# An antibody Fv against ribosomal protein uL23

A phenylalanine on a loop marks this site on large ribosomal subunit protein uL23 from Spirochaetota. In the starting antibody Fv, heavy-chain side chains surrounded its ring, while the light chain covered a neighbouring helix and strands.

Target: MKLEYHNIIYKPAFNEKSTNLQGQNKYTFYIHQDANKKMVAEAVSNLFNVKVINVNIVNLPRKAKQRDRFHPGFTNFRKKAIVTIAKGQQIKELIVE

Starting design: VH: QVQLQESGPGLVKPSETLSLTCAVSGYSISSDNSWGWIRQPPGKGLEWIGSIYSSGITLYNPSLKSRVTISVDTSKNQFSLKLSSVTAADTAVYYCAGLDEESFTFYNWGQGTLVTVSS VL: QSVLTQPPSVSAAPGQKVTISCSGSSSDIKYRNVSWYQQLPGTAPKLLIYDDSDRPSGIPDRFSGSKSGTSATLGITGLQTGDEADYYCGTFIILLGIVFGGGTKLEIK

The predicted pose of the binder on its target:
């Protein structure tokens, strides 16, 4: 399957747990359901110009939630990737300043 | 009821910094929610300026990134926008809004404030 | 110049149904969550639809959202004169951030 990188990596995860992993050079992204580790590594390397050394993929269960303005219902994203980049590099677009 | 209200000067001179504040009431800004700024030139469409997320991460529109700073003052329950080196092209209605960081949608909008950039 | 393309205007009579399309490149909408906003004249936008098809509390079910292929669609049934407004789609694209369509003016005739 040939997907553009923007169709492999949908968005970063911004919650506190994912952001705290940045201290271990790890960045979390929601990804395409059919993406594998190699596709994710290539996409992150090219989108952010970094060297990816490891990718862990997490399959997420679907949850039903009560709807309000701050609580979405069923999530559309069913996969995350935790991406480890080379020591000494950062994804500058995603770091807390 | 969460309410947002923009405030700041309605007139800014070219090359100066546009500075706006959004006061949030009915919700703690330090909670697990996110906030953003959107603008709309008179008679035109919506343009996202940037967002600040509950983790402290900021994202900015790439076309504005070099000129934009968004920050939070938790003690005043406010967040702010600074846009430097303004020109007439920055004349717009500026909205602050609450952002759901999972769906990337703006639930609650302020009423908007017109900022005119003029000599 | 918008990444998301909407028709500039649509029109229909009261009581009828209308659809408003939102198209990206072949891949930008297909894999993304789409939101819709209503902007009544002289007011701030209001969220109508998030996550493609979900309605926030207080939005009547005559507003609906769907996706097919590379296009998202807002449907409005039982049109009322108070629905005359501008409608914007929106999504998130990595490195671009939050993007809005150019907007569609709905006229009730």
């Amino acid at each position: 399957m040939k997907l553009e990188y923007h169709n492999i990596i949908y968005k970063p995860a911004f919650n506190e747990k994912s952001t705290n992993l940045q201290g271990q050079n790890k960045y979390t992204f929601y990804i395409h359901q059919d993406a594998n580790k190699k596709m994710v590594a290539e996409a992150v390397s090219n989108l952010f110009n970094v060297k990816v050394i490891n990718v862990n993929i997490v399959n997420l269960p679907r949850k039903a939630k009560q709807r309000d303005r701050f609580h979405p219902g069923f999530t559309n994203f069913r996969k995350k990737a935790i991406v480890t980049i080379a020591k000494g590099q950062q994804i500058k677009e995603l770091i807390v300043e | 009821q969460v309410q947002l209200q923009e405030s700041g000067p309605g007139l800014v001179k070219p090359s100066e910094t546009l500075s706006l504040t959004c006061a949030v009431s009915g919700y703690s800004i330090s909670s697990d929610n996110s906030w953003g700024w959107i603008r709309q030139p008179p008679g035109k469409g919506l343009e996202w300026i940037g967002s600040i997320y509950s983790s402290g991460i900021t994202l900015y529109n790439p076309s504005l990134k070099s000129r934009v700073t968004i920050s939070v003052d938790t003690s005043k329950n406010q967040f702010s926008l600074k846009l430097s080196s303004v020109t007439a092209a920055d004349t717009a209605v500026y909205y602050c809004a609450g952002l759901d960081e999972e769906s990337f949608t703006f639930y609650n909008w302020g009423q908007g404030t017109l900022v005119t950039v003029s000599s | 110049q918008s990444v998301l393309t909407q028709p500039p205007s649509v029109s229909a009579a009261p009581g009828q149904k209308v659809t408003i399309s939102c198209s990206g490149s072949s891949s930008d909408i297909k894999y993304r969550n789409v939101s819709w906003y209503q902007q009544l004249p002289g007011t701030a936008p209001k969220l109508l639809i998030y996550d493609d098809s979900d309605r926030p509390s207080g939005i009547p079910d005559r507003f609906s959202g769907s996706k097919s292929g590379t296009s998202a669609t807002l449907g409005i049934t039982g049109l009322q004169t108070g629905d005359e407004a501008d409608y914007y789609c929106g999504t998130f694209i990595i490195l671009l951030g939050i993007v809005f369509g150019g907007g569609t003016k709905l006229e009730i005739k």

All structures here, and all changes in binding, were predicted by computer rather than measured. Antibody residues carry the prefix H: or L: and are numbered sequentially along each chain. Unprefixed residues belong to the target, so F14 is that phenylalanine and H6 is a target histidine. Each mutant was built on, and compared with, the best design so far.

## CDR-L3 and the edges of the interface

H:Y107H + L:S27D + L:I94P gave a large predicted loss. L:S27 had hydrogen-bonded to N7, and L:I94 had rested against H6, K11, P12 and F48, whereas H:Y107 had no stable contact. The mutant could not be placed reliably on the target. Proline may have distorted CDR-L3 while removing a well-used hydrophobic side chain, but the three mutations cannot be separated.

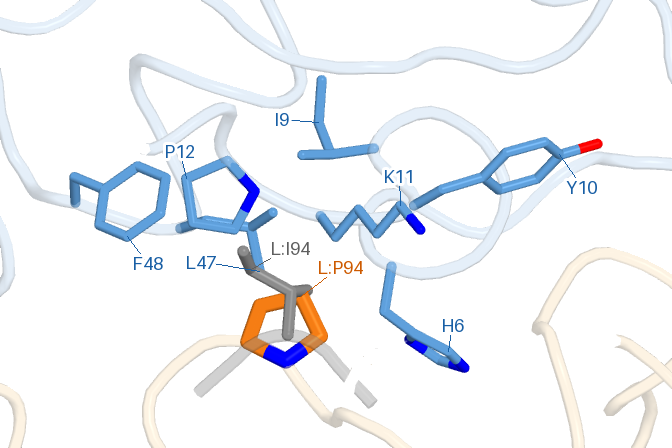
L:I94P near H6, K11, P12 and F48, with the old side chain in gray, the new one in orange and target residues in blue. Dashes in these pictures mark polar contacts in a single prediction; the description keeps to bonds found in a majority of the models.

With L:F92P + L:L95F, predicted binding was much weaker. L:F92 had covered K11 and P12, and L:L95 had met the hydrophobic pair L47 and F48. Again the model found no trustworthy binding arrangement. Either a constrained backbone or a bulkier ring could have spoiled the fit of this loop, and the starting design stayed in place.

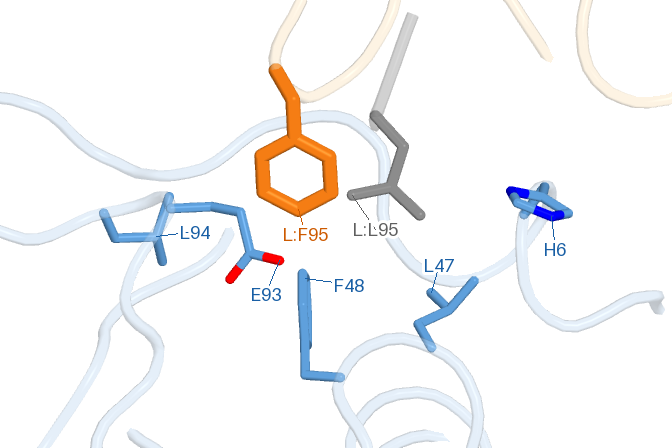
L:L95F with target residues H6, L47, F48, E93 and L94.

## The heavy chain, from CDR-H3 to the F14 loop

H:Y107N raised predicted affinity and became the best design so far. Neither residue at this CDR-H3 position made lasting contact with the target. The Fv shifted, however, so that L:R32 gained a hydrogen bond to N7 and L:I94 left P12. The benefit was presumably indirect, and the contacts do not show how it arose.

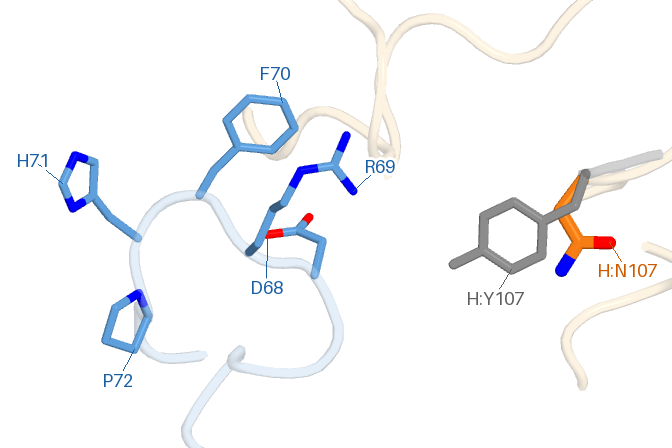
H:Y107N with the target stretch from D68 to P72.

H:S55N + H:I57T + L:F92Y was predicted to be tolerated, with no clear change, and was not kept. Where serine had only touched T19, H:N55 hydrogen-bonded to it and also reached F14 and V96. H:T57 lost the isoleucine's contact with T19, stayed against F14 and L94, and bonded to the L94 backbone. L:Y92 added Y10 to its neighbours. The extra contacts brought no net benefit, perhaps because polar groups must give up water to make them.

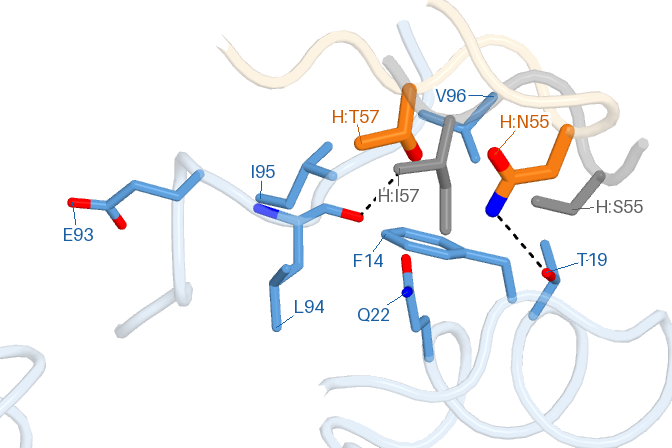
H:I57T and H:S55N among F14, T19, L94 and V96.

H:E102D left predicted affinity about the same and was also set aside. The shorter acid kept the backbone hydrogen bond to K11 but lost the glutamate's salt bridge with R78. As the Fv moved, L:I94 regained P12 and H:I57 left T19. The salt bridge may have contributed little, or the rearrangement may have made up for it.

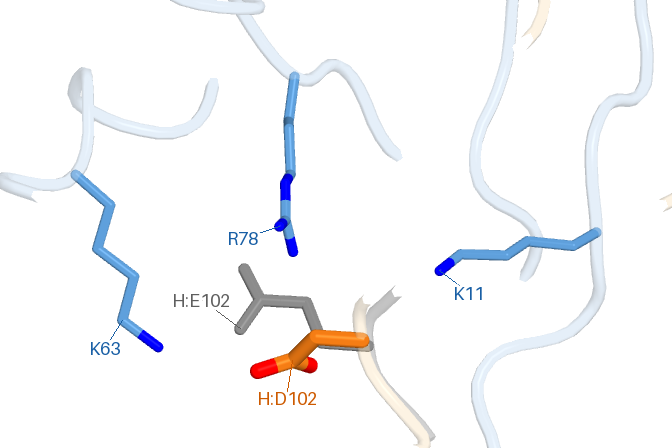
H:E102D beside K11, K63 and R78.

For H:Y53R, the predicted effect was negative. Tyrosine at this CDR-H2 position had lain against F14. Arginine still touched F14 and even bonded to its backbone, but the Fv shifted and H:S55 lost T19. A flexible, charged side chain is probably a poorer partner for the phenyl ring than another aromatic residue.

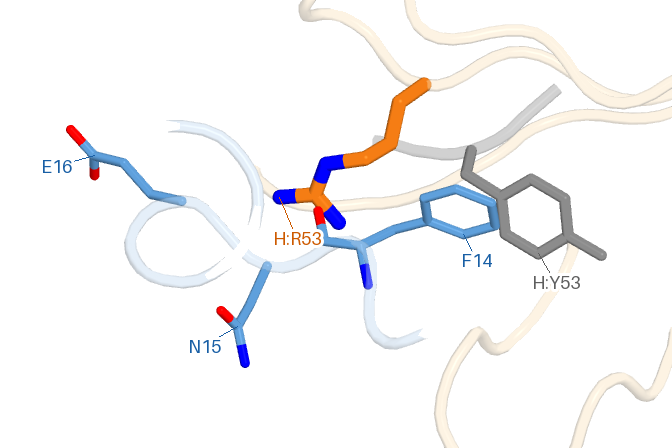
H:Y53R beside F14, N15 and E16.

H:Y53F + H:S55N produced a predicted gain, and both mutations were carried forward. H:F53 preserved the aromatic contact with F14 without a hydroxyl, while H:N55 added contact with F14 and a hydrogen bond to T19. Elsewhere, L:L95 reached E93 and H:I57 left T19. Since the asparagine had also appeared in a neutral mutant, its value may depend on its partners, and the credit belongs to the pair.

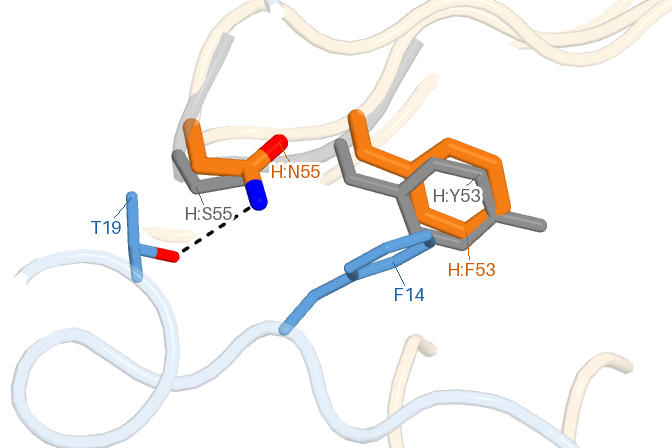
H:S55N and H:Y53F with F14 and T19.

## The light chain along Y10 and the basic strand

Predicted binding was stronger with H:E101Q + L:S53D + L:L96Q, which became the best design so far. L:S53 in CDR-L2 had made no regular contact, but aspartate there formed a salt bridge with K65. Position H:101 went from grazing K11 and F14 to grazing only F14, and L:96 remained out of steady contact. An added acid facing the strand that bears K65 and R67 is the likeliest explanation, though it was not tested alone.

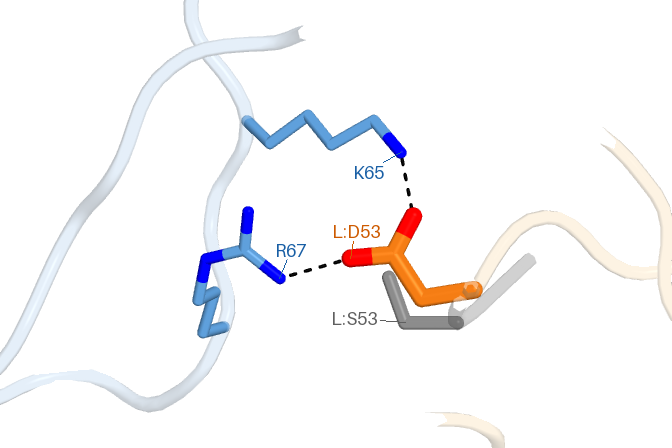
L:S53D facing K65 and R67.

L:S27R + L:Y31R + L:D54S lowered predicted affinity. L:R27 bonded to the K2 backbone, where serine had only brushed H6 and N7, and L:R31 kept the tyrosine's contacts with Y10, H32 and Q33. L:S54, however, gave up the aspartate's salt bridge with K65. All three mutations made the Fv more positive, which plausibly suited this lysine- and arginine-rich target poorly.

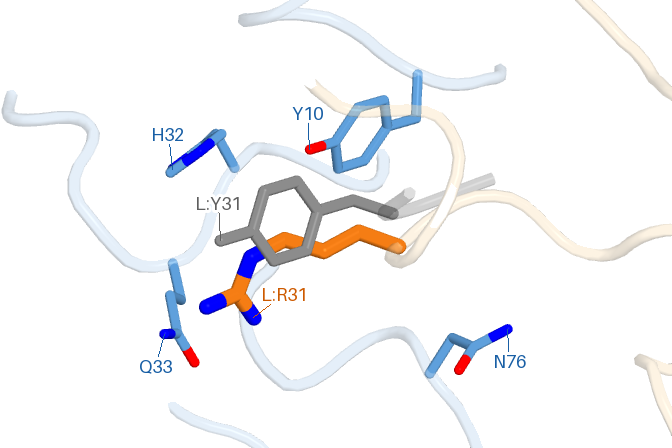
L:Y31R near Y10, H32, Q33 and N76.

H:N55S + L:R32K was predicted to be damaging. The return to serine removed the hydrogen bond to T19 and the contact with F14. L:K32 still bonded to H6 and N7 but no longer lay against Y10, as the arginine's flat guanidinium group could. Fresh contacts of H:I57 with T19 and L:D53 with R67 evidently did not compensate, and either mutation could have been responsible.

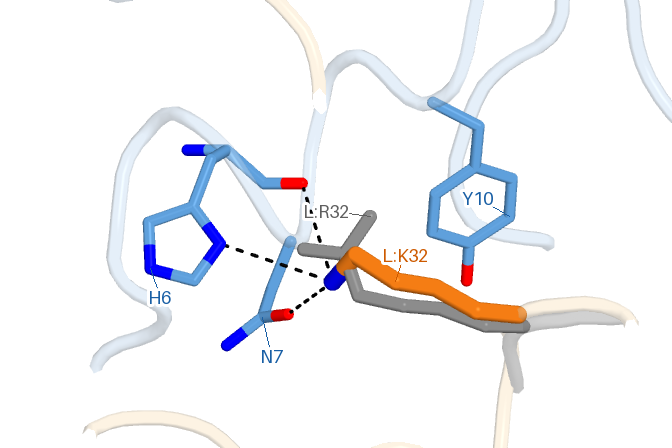
L:R32K beside H6, N7 and Y10.

H:S34G + L:Y31I was predicted to be advantageous and took over as the best design so far. Position H:34 in CDR-H1 had no persistent contact before or after. L:I31 retained Y10 and H32 and exchanged Q33 for N7, while L:N33 gained a backbone hydrogen bond to Y10. The compact side chain may have let CDR-L1 settle closer, although an indirect contribution from the glycine remains possible.

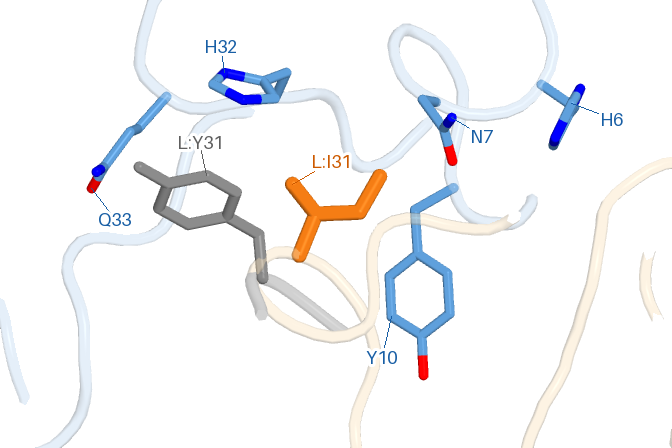
L:Y31I with N7, Y10, H32 and Q33.

## The heavy- and light-chain sides together

H:I57L made predicted affinity much lower. Leucine touched F14 and L94 just as isoleucine had, but H:L59 lost F14, and the backbone hydrogen bonds from L:S26 to H6 and from L:D28 to N7 disappeared. Moving the branch point of one side chain seems to have unsettled the wider interface. Threonine, tolerated here in an earlier combination, shares isoleucine's β-branch, which suggests that shape mattered more than hydrophobicity.

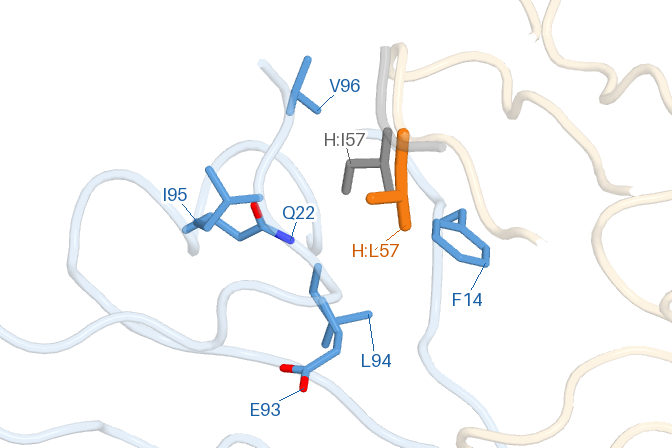
H:I57L near F14, Q22, L94 and V96.

A predicted loss followed L:S26Y + L:R32F. L:Y26 no longer made the serine's backbone hydrogen bond to H6. L:F32 stayed against Y10 but could not replace the arginine's hydrogen bonds to the H6 backbone and N7. Lysine had kept the bonding and phenylalanine the ring contact, so arginine may be favored for doing both, though each replacement came with another mutation.

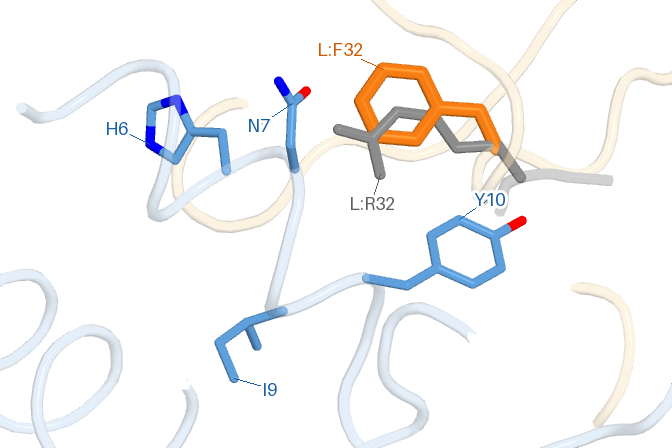
L:R32F beside H6, N7, I9 and Y10.

H:N55V weakened predicted binding. Valine still touched T19 but had no polar group for the asparagine's hydrogen bond, and the contacts of L:D28 with N7 and L:L95 with E93 also loosened. This single mutation supports a preference for a side chain that can bond to T19, consistent with the earlier return to serine.

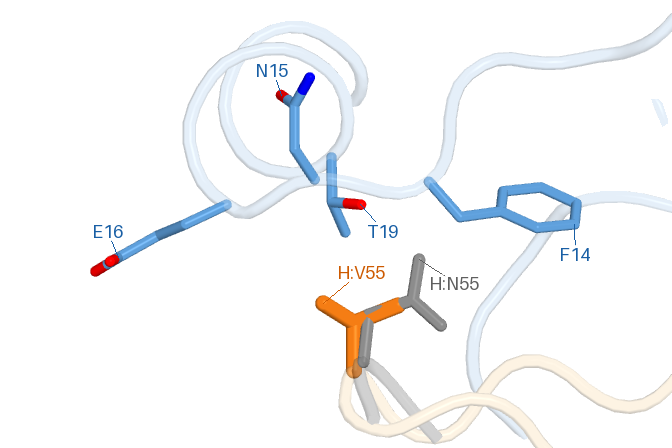
H:N55V near F14, N15, E16 and T19.

The predicted effect of L:I31M + L:D53I was negative. L:I53 lost the aspartate's salt bridges with K65 and R67. L:M31 kept Y10 but traded N7 and H32 for Q33 and a backbone hydrogen bond to N76. L:R32 also bonded to N76, while the backbone bonds of L:S26, L:D28 and L:N33 to H6, N7 and Y10 vanished. Both the missing charge and the rearranged CDR-L1 contacts could have contributed.

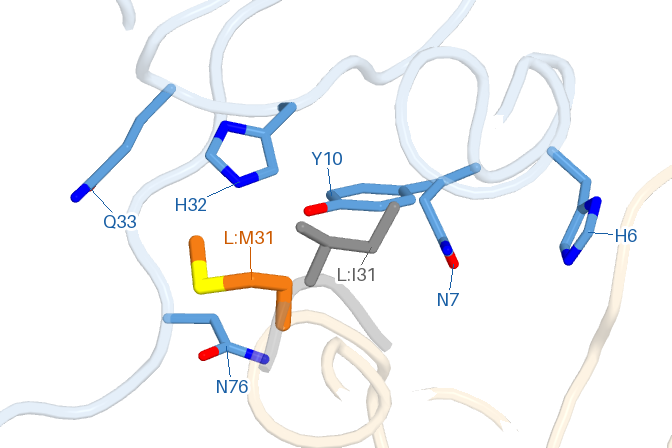
L:I31M among N7, Y10, H32, Q33 and N76.

With H:F104G + L:N33G + L:R55K, predicted affinity was far lower. Glycine removed the H:F104 ring from K11 and F14, and L:G33 lost the backbone hydrogen bond to Y10. Position L:55 had no steady contact in either form. H:N55 moved toward F14 and H:Q101 bonded to K11, but L:S26 and L:D28 lost their backbone bonds. A gap beside F14 and more flexible loops are plausible causes that this mutant cannot distinguish.

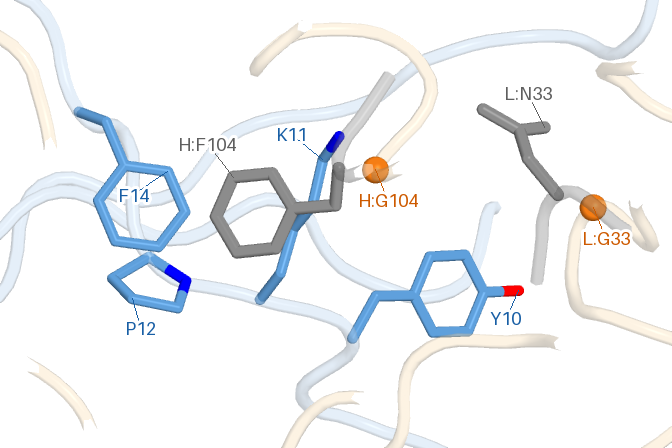
H:F104G and L:N33G with Y10, K11, P12 and F14.

## The complex as a whole

The best design overall was the mutant that introduced H:S34G + L:Y31I. It also carried H:Y53F, H:S55N, H:E101Q, H:Y107N, L:S53D and L:L96Q. Its predicted binding was much stronger than that of the starting design, and its interface was modelled with confidence.

Final design: VH: QVQLQESGPGLVKPSETLSLTCAVSGYSISSDNGWGWIRQPPGKGLEWIGSIFSNGITLYNPSLKSRVTISVDTSKNQFSLKLSSVTAADTAVYYCAGLDQESFTFNNWGQGTLVTVSS VL: QSVLTQPPSVSAAPGQKVTISCSGSSSDIKIRNVSWYQQLPGTAPKLLIYDDDDRPSGIPDRFSGSKSGTSATLGITGLQTGDEADYYCGTFIILQGIVFGGGTKLEIK

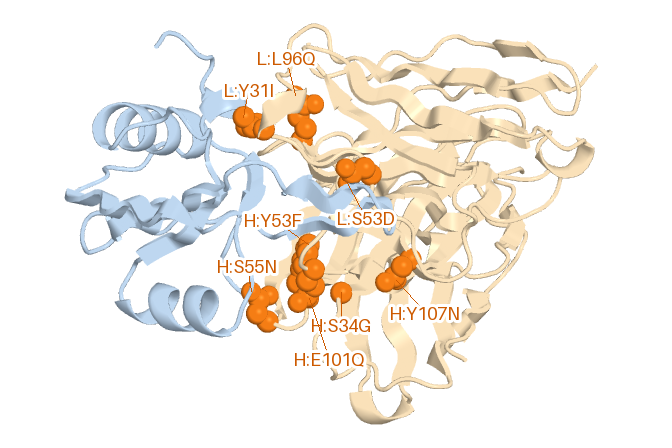
The final complex, with the target in pale blue, the Fv in pale orange and side chains that differ from the start as orange spheres.

The predictions favor a close hydrophobic enclosure for F14, with aromatic rings at H:53 and H:104, β-branched isoleucine at H:57 and leucine at H:59. At its rim, they favor asparagine at H:55 to bond with T19. Either glutamate or aspartate served at H:102, whose backbone bonded to K11.

On the light chain, they favor acids at L:53 and L:54 facing K65 and R67. Along H6, N7 and Y10, they favor isoleucine at L:31, arginine at L:32 and a CDR-L1 that keeps its backbone hydrogen bonds. L:F92, L:I94 and L:L95 supplied the nonpolar cover from Y10 and P12 across to L47 and F48. Away from direct contact, asparagine was preferred to tyrosine at H:107.

The clearest things to avoid, from single mutations, are arginine at H:53, valine at H:55 and leucine at H:57. Combined mutants also argue, less directly, against proline in CDR-L3, glycine in place of contact residues, and removing the CDR-L2 acids or adding positive charge to the light chain.